The target is the ferrous iron transporter FeoA-like domain-containing protein from Oerskovia.

Target sequence: MNLAEVPPGTHVVLTSARAGARLTPTSDVRLRELGLRPGAGVTVALRTPFGGRVVLVGRRRIALDAATVRRFETAP

Starting minibinder: NEEDEENIVDIFINRPKGSKTEANRKLEEYIEKLVEEKGAKYDPETNVIRLPRPTEKEIVETMKKFDELLRQIEKEEAELQ

Backbone model:
Amino acid sequence: MNLAEVPPGTHVVLTSARAGARLTPTSDVRLRELGLRPGAGVTVALRTPFGGRVVLVGRRRIALDAATVRRFETAP
Amino acid sequence: NEEDEENIVDIFINRPKGSKTEANRKLEEYIEKLVEEKGAKYDPETNVIRLPRPTEKEIVETMKKFDELLRQIEKEEAELQ
Repeated sequence: MNLAEVPPGTHVVLTSARAGARLTPTSDVRLRELGLRPGAGVTVALRTPFGGRVVLVGRRRIALDAATVRRFETAP
Repeated sequence: NEEDEENIVDIFINRPKGSKTEANRKLEEYIEKLVEEKGAKYDPETNVIRLPRPTEKEIVETMKKFDELLRQIEKEEAELQ
């Protein structure tokens, strides 16, 4: 299930992340450093306009735009 | 502070490095305003903005503005090709 399909209040585990449309390997590294990596538990806390999300990862709240959200696959 | 960490929202800015678009310049101006007016902290190494204790309304407004500018950056970058 893509992270964009996860309802608010739902806890999921990230299973994979695809690279962004731009050639920005550094942004993939930065997302992993924030805790957004395969095996991480995340909870969707809030929807923002245009498909963005605020997610809980560990003790952090991280706001992501829709394109970034769509890069992540999840499992229960 | 521990309370600040628990109430912080980190905004990941998904933008291309070194963009020379007008939209990117406006994005940088907006970041400066958030730092000055909202007490935000910008980390250029991670390209993350920390908002201390934002209200839900502030999160939504900020993300809306970022999304508009990021979409415009993509459009202007594509036009430069």

All structures and binding outcomes here are computed predictions, not assay measurements.

## Design 1: F12W, M63W

Binder F12, in strand 1, touches target S27, L31, L34, L64 and T68, while M63, in helix 2, rests on target T48, A63 and L64. With both changed to tryptophan, the complex shows impaired predicted binding relative to the start.

W12 keeps the same partners, and W63 adds hydrogen bonds to target T48 and the P49 backbone. The rings may be too bulky despite the extra contacts, though either change could be responsible.

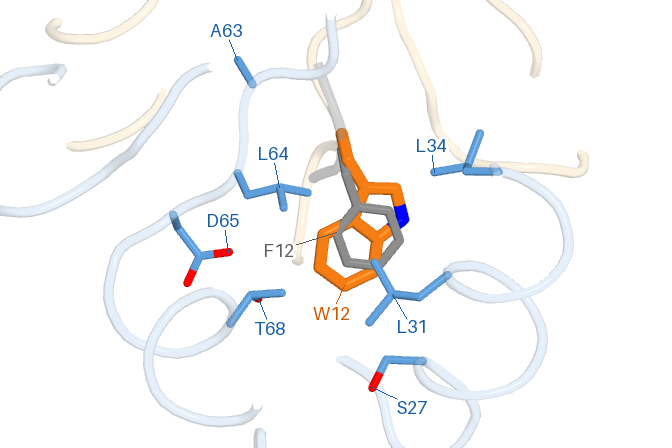
F12W near target S27, L31, L34 and L64, with the old side chain gray, the new one orange and target residues blue. In every panel, a dashed line is a polar contact in that particular model; the text follows the consensus of the predictions, so the two can differ.

## Design 2: V9D, V60G

Binder V9, in strand 1, lies against target R61, and V60, in helix 2, against target P49. Together, V9D and V60G are expected to weaken the complex.

D9 gains a salt bridge to target R61, but G60 nearly loses target P49 and the binder shifts. The new charge pair probably cannot offset the lost packing and glycine's poor fit to a helix.

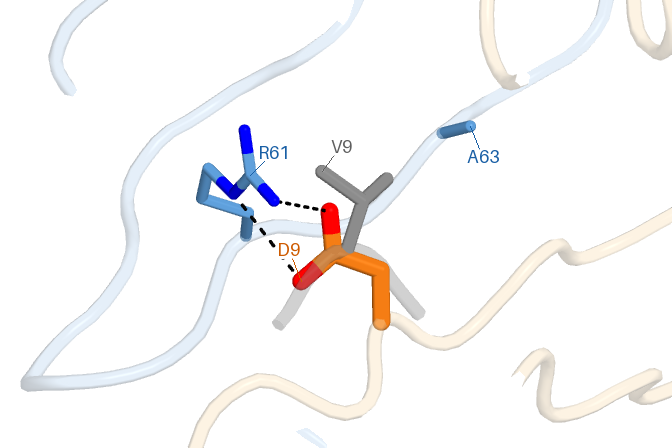
V9D beside target R61 and A63.

## Design 3: E56V, E74S

In binder helix 2, E56 touches target L46 and E74 forms a salt bridge with target R22. The predicted effect of E56V with E74S is roughly neutral, so the start remains the current lead.

V56 still meets target L46, while S74 has no lasting contact. That salt bridge appears dispensable.

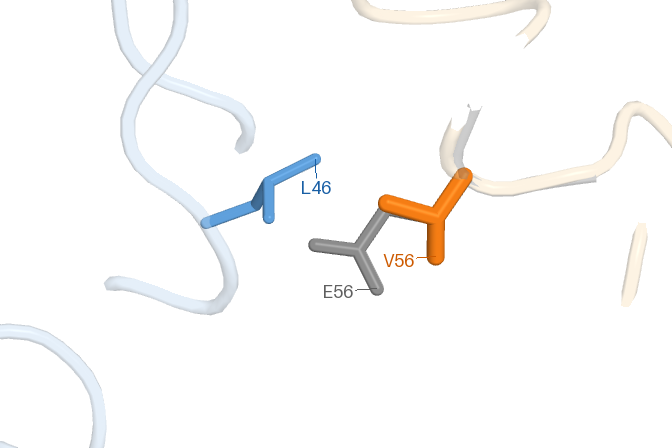
E56V beside target L46.

## Design 4: F66L, D67E

Also in helix 2, binder F66 has no stable target contact, and D67 touches target F50. F66L with D67E is predicted to make a tighter binder, which becomes the current lead.

E67 keeps target F50, reaches D65 and hydrogen-bonds to the G52 backbone, although binder N14 loses its bond to target T68. Glutamate's extra reach plausibly helps, but L66, still off the interface, could contribute through the fold.

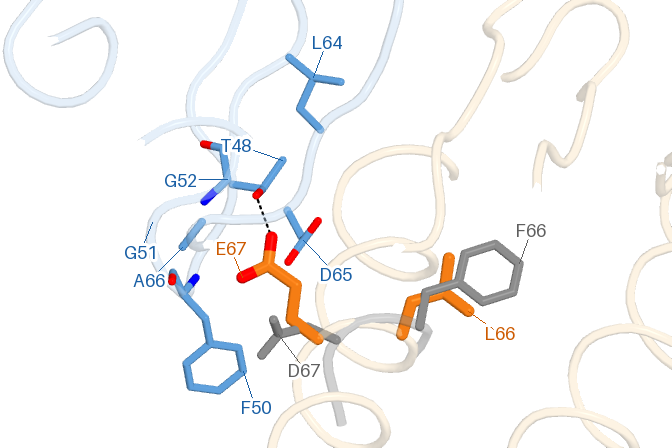
D67E and F66L with target F50, G52 and D65.

## Design 5: F12R, K17E

Binder F12 now touches target L23, S27, L31 and T68, and loop residue K17 meets target T24. F12R with K17E renders the binder less potent in the prediction.

R12 hydrogen-bonds to target S27 but loses L23 and T68, and sits near the target's positive R71. E17 disengages. Charge repulsion and lost packing are both plausible costs.

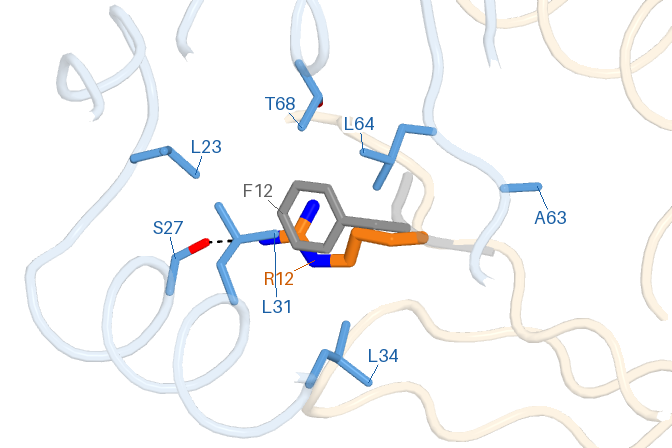
F12R among target L23, S27, L31 and T68.

## Design 6: I11L, E67R

Binder I11, in strand 1, rests on target A63, and E67 contacts target F50, G52 and D65. If you make I11L and E67R, predicted binding goes down.

L11 retains target A63, but R67 keeps only target F50, and binder M63 loses target T48. Arginine cannot accept hydrogen bonds as glutamate does, which may explain the decline.

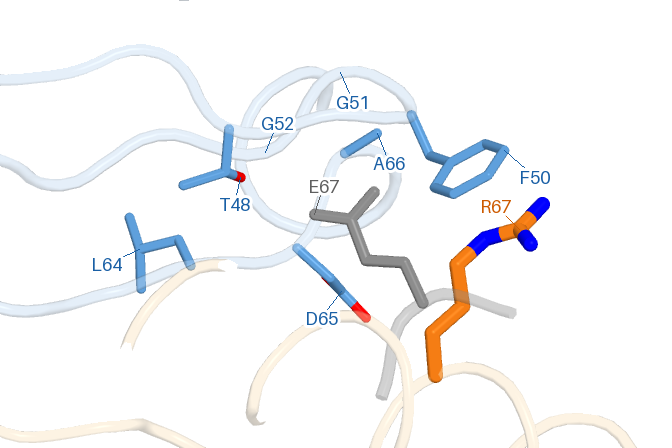
E67R near target F50, G52 and D65.

## Design 7: I59F, E67R

Here E67R, at the position contacting target F50, G52 and D65, accompanies a change at helix 2 residue I59, which touches target L46. Following I59F and E67R, the complex shows severely impaired predicted binding.

R67 again keeps only target F50, while F59 moves onto target T48 and A63 and the binder shifts. Binder M63 occupies that patch in the current lead, so crowding may compound the loss of glutamate.

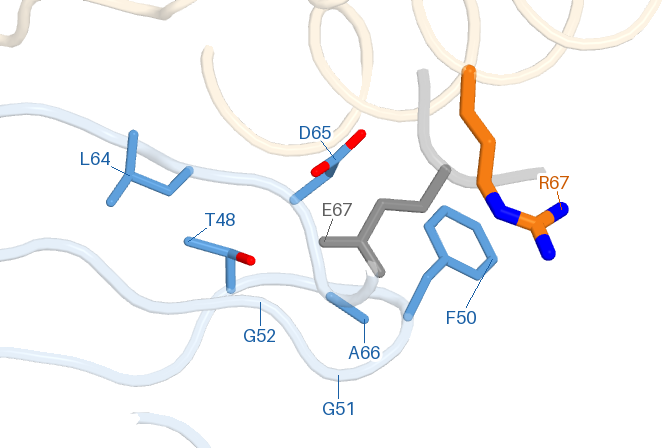
E67R with target T48, F50, G52 and D65.

## Design 8: M63Y, K64W

Binder M63 sits on target T48 and A63, and its helix neighbor K64 on target P49 and F50. Note that M63Y with K64W is expected to weaken the complex greatly.

Y63 gains hydrogen bonds to the backbone of target L64 and D65, but binder E67 loses D65. W64 keeps only target F50. The rigid tyrosine may be competing with E67 for space.

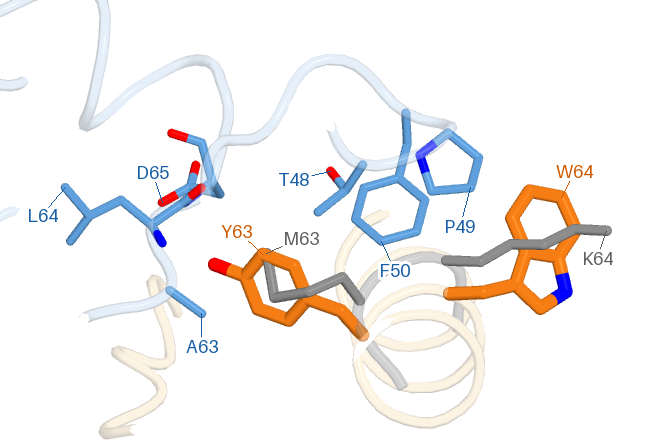
M63Y and K64W near target T48, F50, L64 and D65.

## Design 9: F12Y, E45F

Binder F12 contacts target L23, S27, L31 and T68, while loop residue E45 only grazes target T24, T26 and S27. For F12Y with E45F, the prediction is essentially no effect, and neither is kept.

Y12 hydrogen-bonds to target S27 and touches L31 and L34, while the F45 backbone bonds to target R30. Position 12 seems to tolerate a ring close to phenylalanine in size.

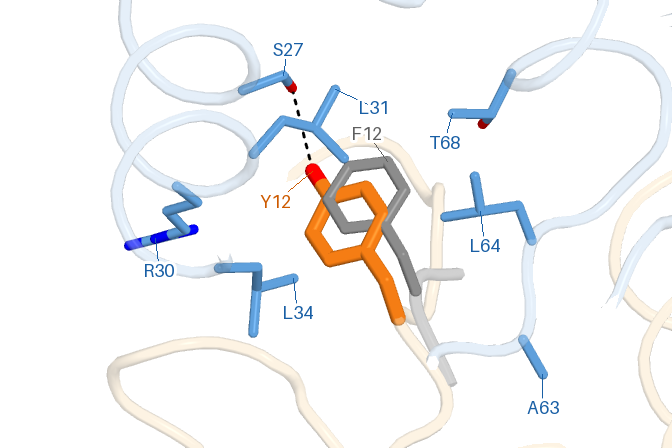
F12Y among target S27, L31 and L34.

## Design 10: N7D, D10H

Binder loop residue N7 hydrogen-bonds to target R61. D10, in strand 1, touches target L34, forms a salt bridge with R60 and pairs backbones with R61 and A63. N7D with D10H is predicted to bind more tightly than the current lead, and both changes carry forward.

H10 preserves the pairing and nestles against target L34, R60 and I62, while D7 hardly reaches target R61. Binder R50 also no longer sits near the like-charged target R60. Better packing and less repulsion may outweigh the lost salt bridge.

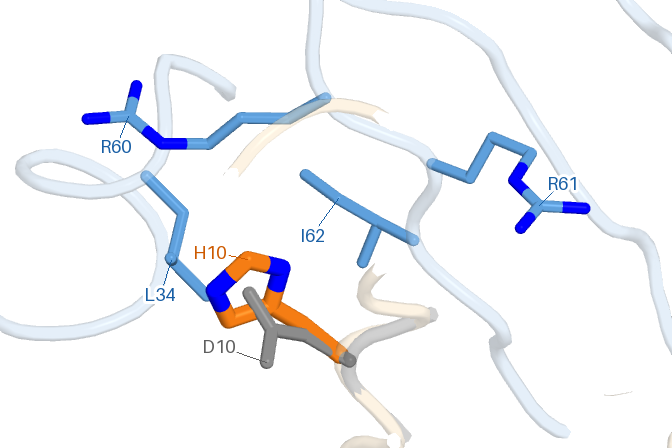
D10H with target L34, R60, R61 and I62.

## Design 11: F12I, T46L

Binder F12 spans target L23, S27, L31 and T68, and loop residue T46 leans on target R30. F12I with T46L is expected to render the binder less potent.

L46 keeps target R30. I12 touches target L31, L34, I62 and L64 but gives up L23, S27 and T68, suggesting that a branched hydrophobic side chain cannot replace the flat ring.

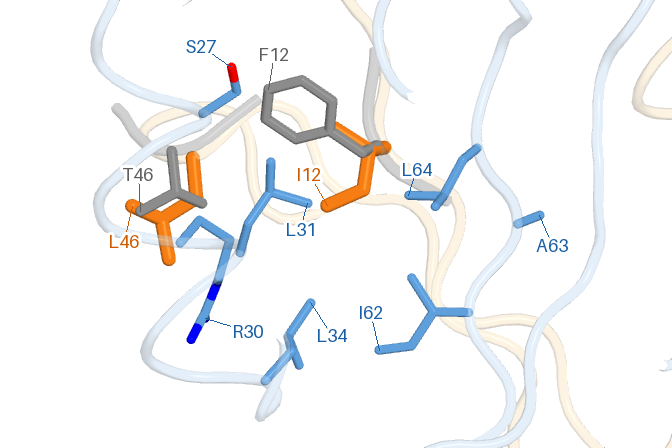
F12I and T46L near target R30, L31, L34 and L64.

## Design 12: E6Y, M63Y

Binder loop residue E6 forms a salt bridge with target R59, and M63 touches target T48, A63 and L64. If you make both tyrosine, predicted binding drops sharply.

Y6 touches target R59 without the salt bridge. Y63 again bonds to the backbone of target L64 and D65 as binder E67 loses D65. The repeat points toward M63Y, although it is never tested alone.

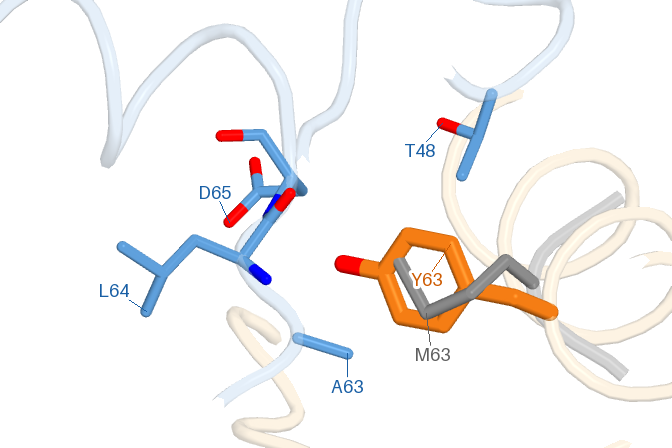
M63Y with target T48, A63, L64 and D65.

## Design 13: H10V, E45A

Binder H10 lies against target L34, R60 and I62, while E45 skims target T24, T26 and S27. The computed verdict on H10V with E45A is unfavorable.

A45 remains marginal. V10 keeps the backbone pairing and target L34 but loses R60 and I62, so its shorter reach is the likelier cause.

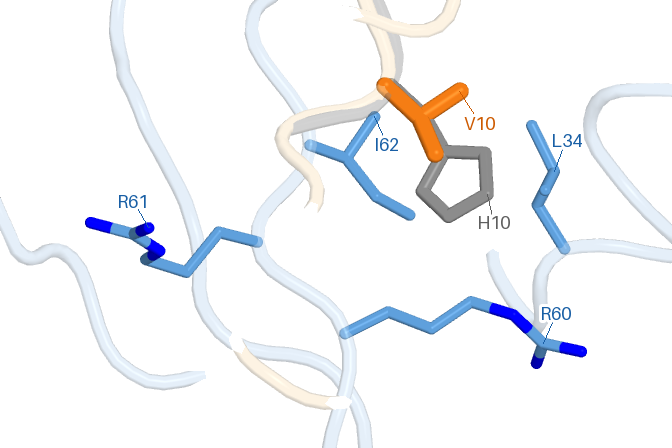
H10V near target L34, R60 and I62.

## Design 14: F12N, P16D

Binder F12 covers target L23, S27, L31 and T68, and loop residue P16 touches target R22. Following F12N and P16D, the modeled complex shows impaired binding.

N12 keeps its backbone bond to target A63 but packs against only L31, and D16 has no persistent contact. A small polar side chain probably covers the leucine patch poorly, and losing proline may loosen the loop.

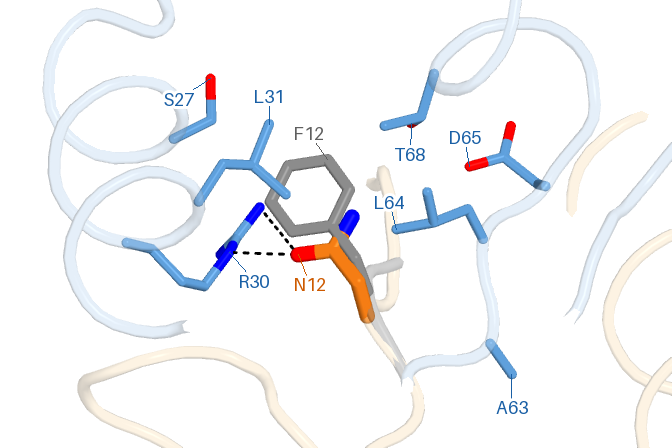
F12N near target S27, L31, A63 and T68.

## Design 15: H10G, I59V

Binder H10 touches target L34, R60 and I62, while I59 now just brushes target L46, V54 and R61. H10G with I59V is predicted to make a much looser binder than the current lead.

G10 retains only backbone pairing, V59 stays peripheral, and binder F12 loses target L23 and T68. Glycine removes the side-chain packing and probably makes the strand too flexible.

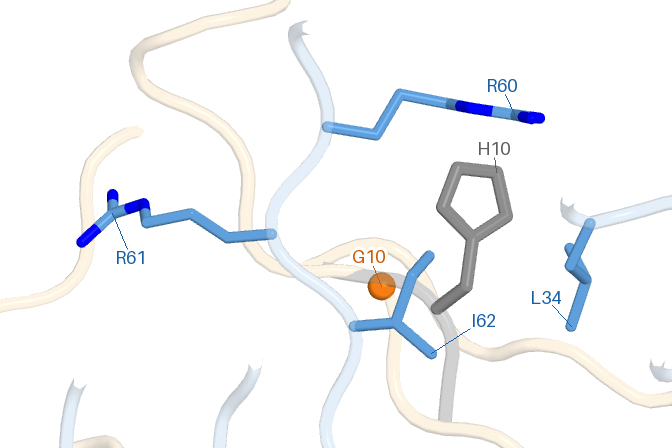
H10G with target L34, R60, R61 and I62.

## Design 16: R15K, T62I

Binder loop residue R15 grazes target L23, and T62, in helix 2, has no regular target contact. R15K with T62I renders the binder more potent in the prediction, and both are kept.

Neither position gains contacts, so they offer no direct explanation. Elsewhere, the backbones of binder N14, K17 and E45 gain hydrogen bonds to target D65, R22 and T24, respectively, perhaps because the loops settle differently.

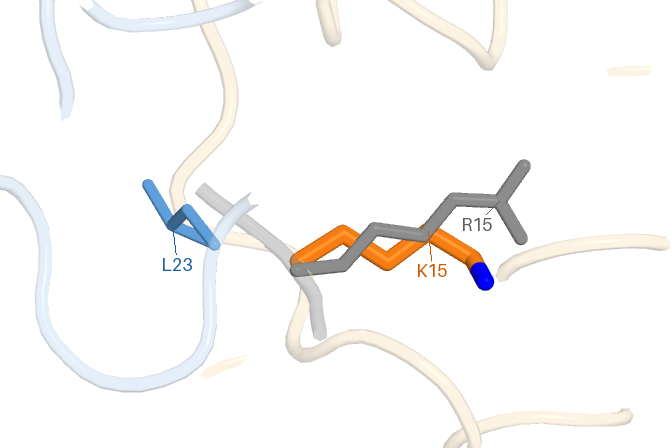
R15K beside target L23.

## What this target wants

Design 16 is the best overall. It carries N7D, D10H, R15K, T62I, F66L and D67E, has a confidently modeled interface, and is predicted to bind far better than the start.

Final sequence: NEEDEEDIVHIFINKPKGSKTEANRKLEEYIEKLVEEKGAKYDPETNVIRLPRPTEKEIVEIMKKLEELLRQIEKEEAELQ

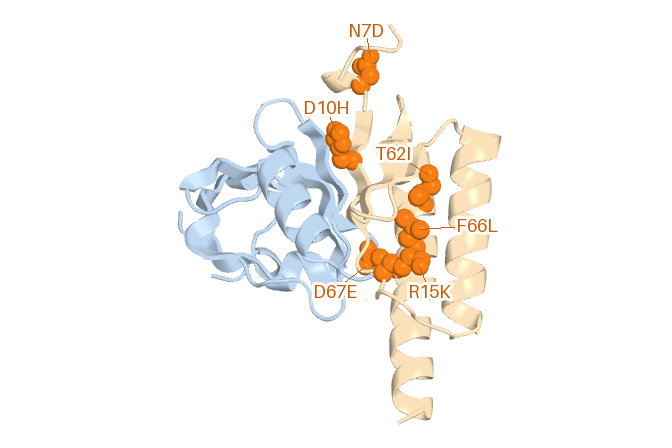
The final complex, with the target pale blue, the binder pale orange and side chains that differ from the start as orange spheres.

The predictions favor a binder strand whose positions 10 and 12 pair with the backbone of target R61 and A63. Histidine at 10 supplies packing against target L34 and R60, while phenylalanine at 12, or apparently tyrosine, covers the patch around target L31. Designs with valine or glycine at 10, or tryptophan, arginine, isoleucine or asparagine at 12, fare worse.

On binder helix 2, they favor valine at 60 against target P49, flexible methionine at 63 against target T48 and A63, and glutamate at 67 reaching target F50, D65 and nearby backbone. They argue against glycine at 60, aromatics at 59 or 63, and arginine at 67. Since every change comes paired with another, these preferences are inferences, best supported where a pattern repeats, as at binder positions 10, 12, 63 and 67.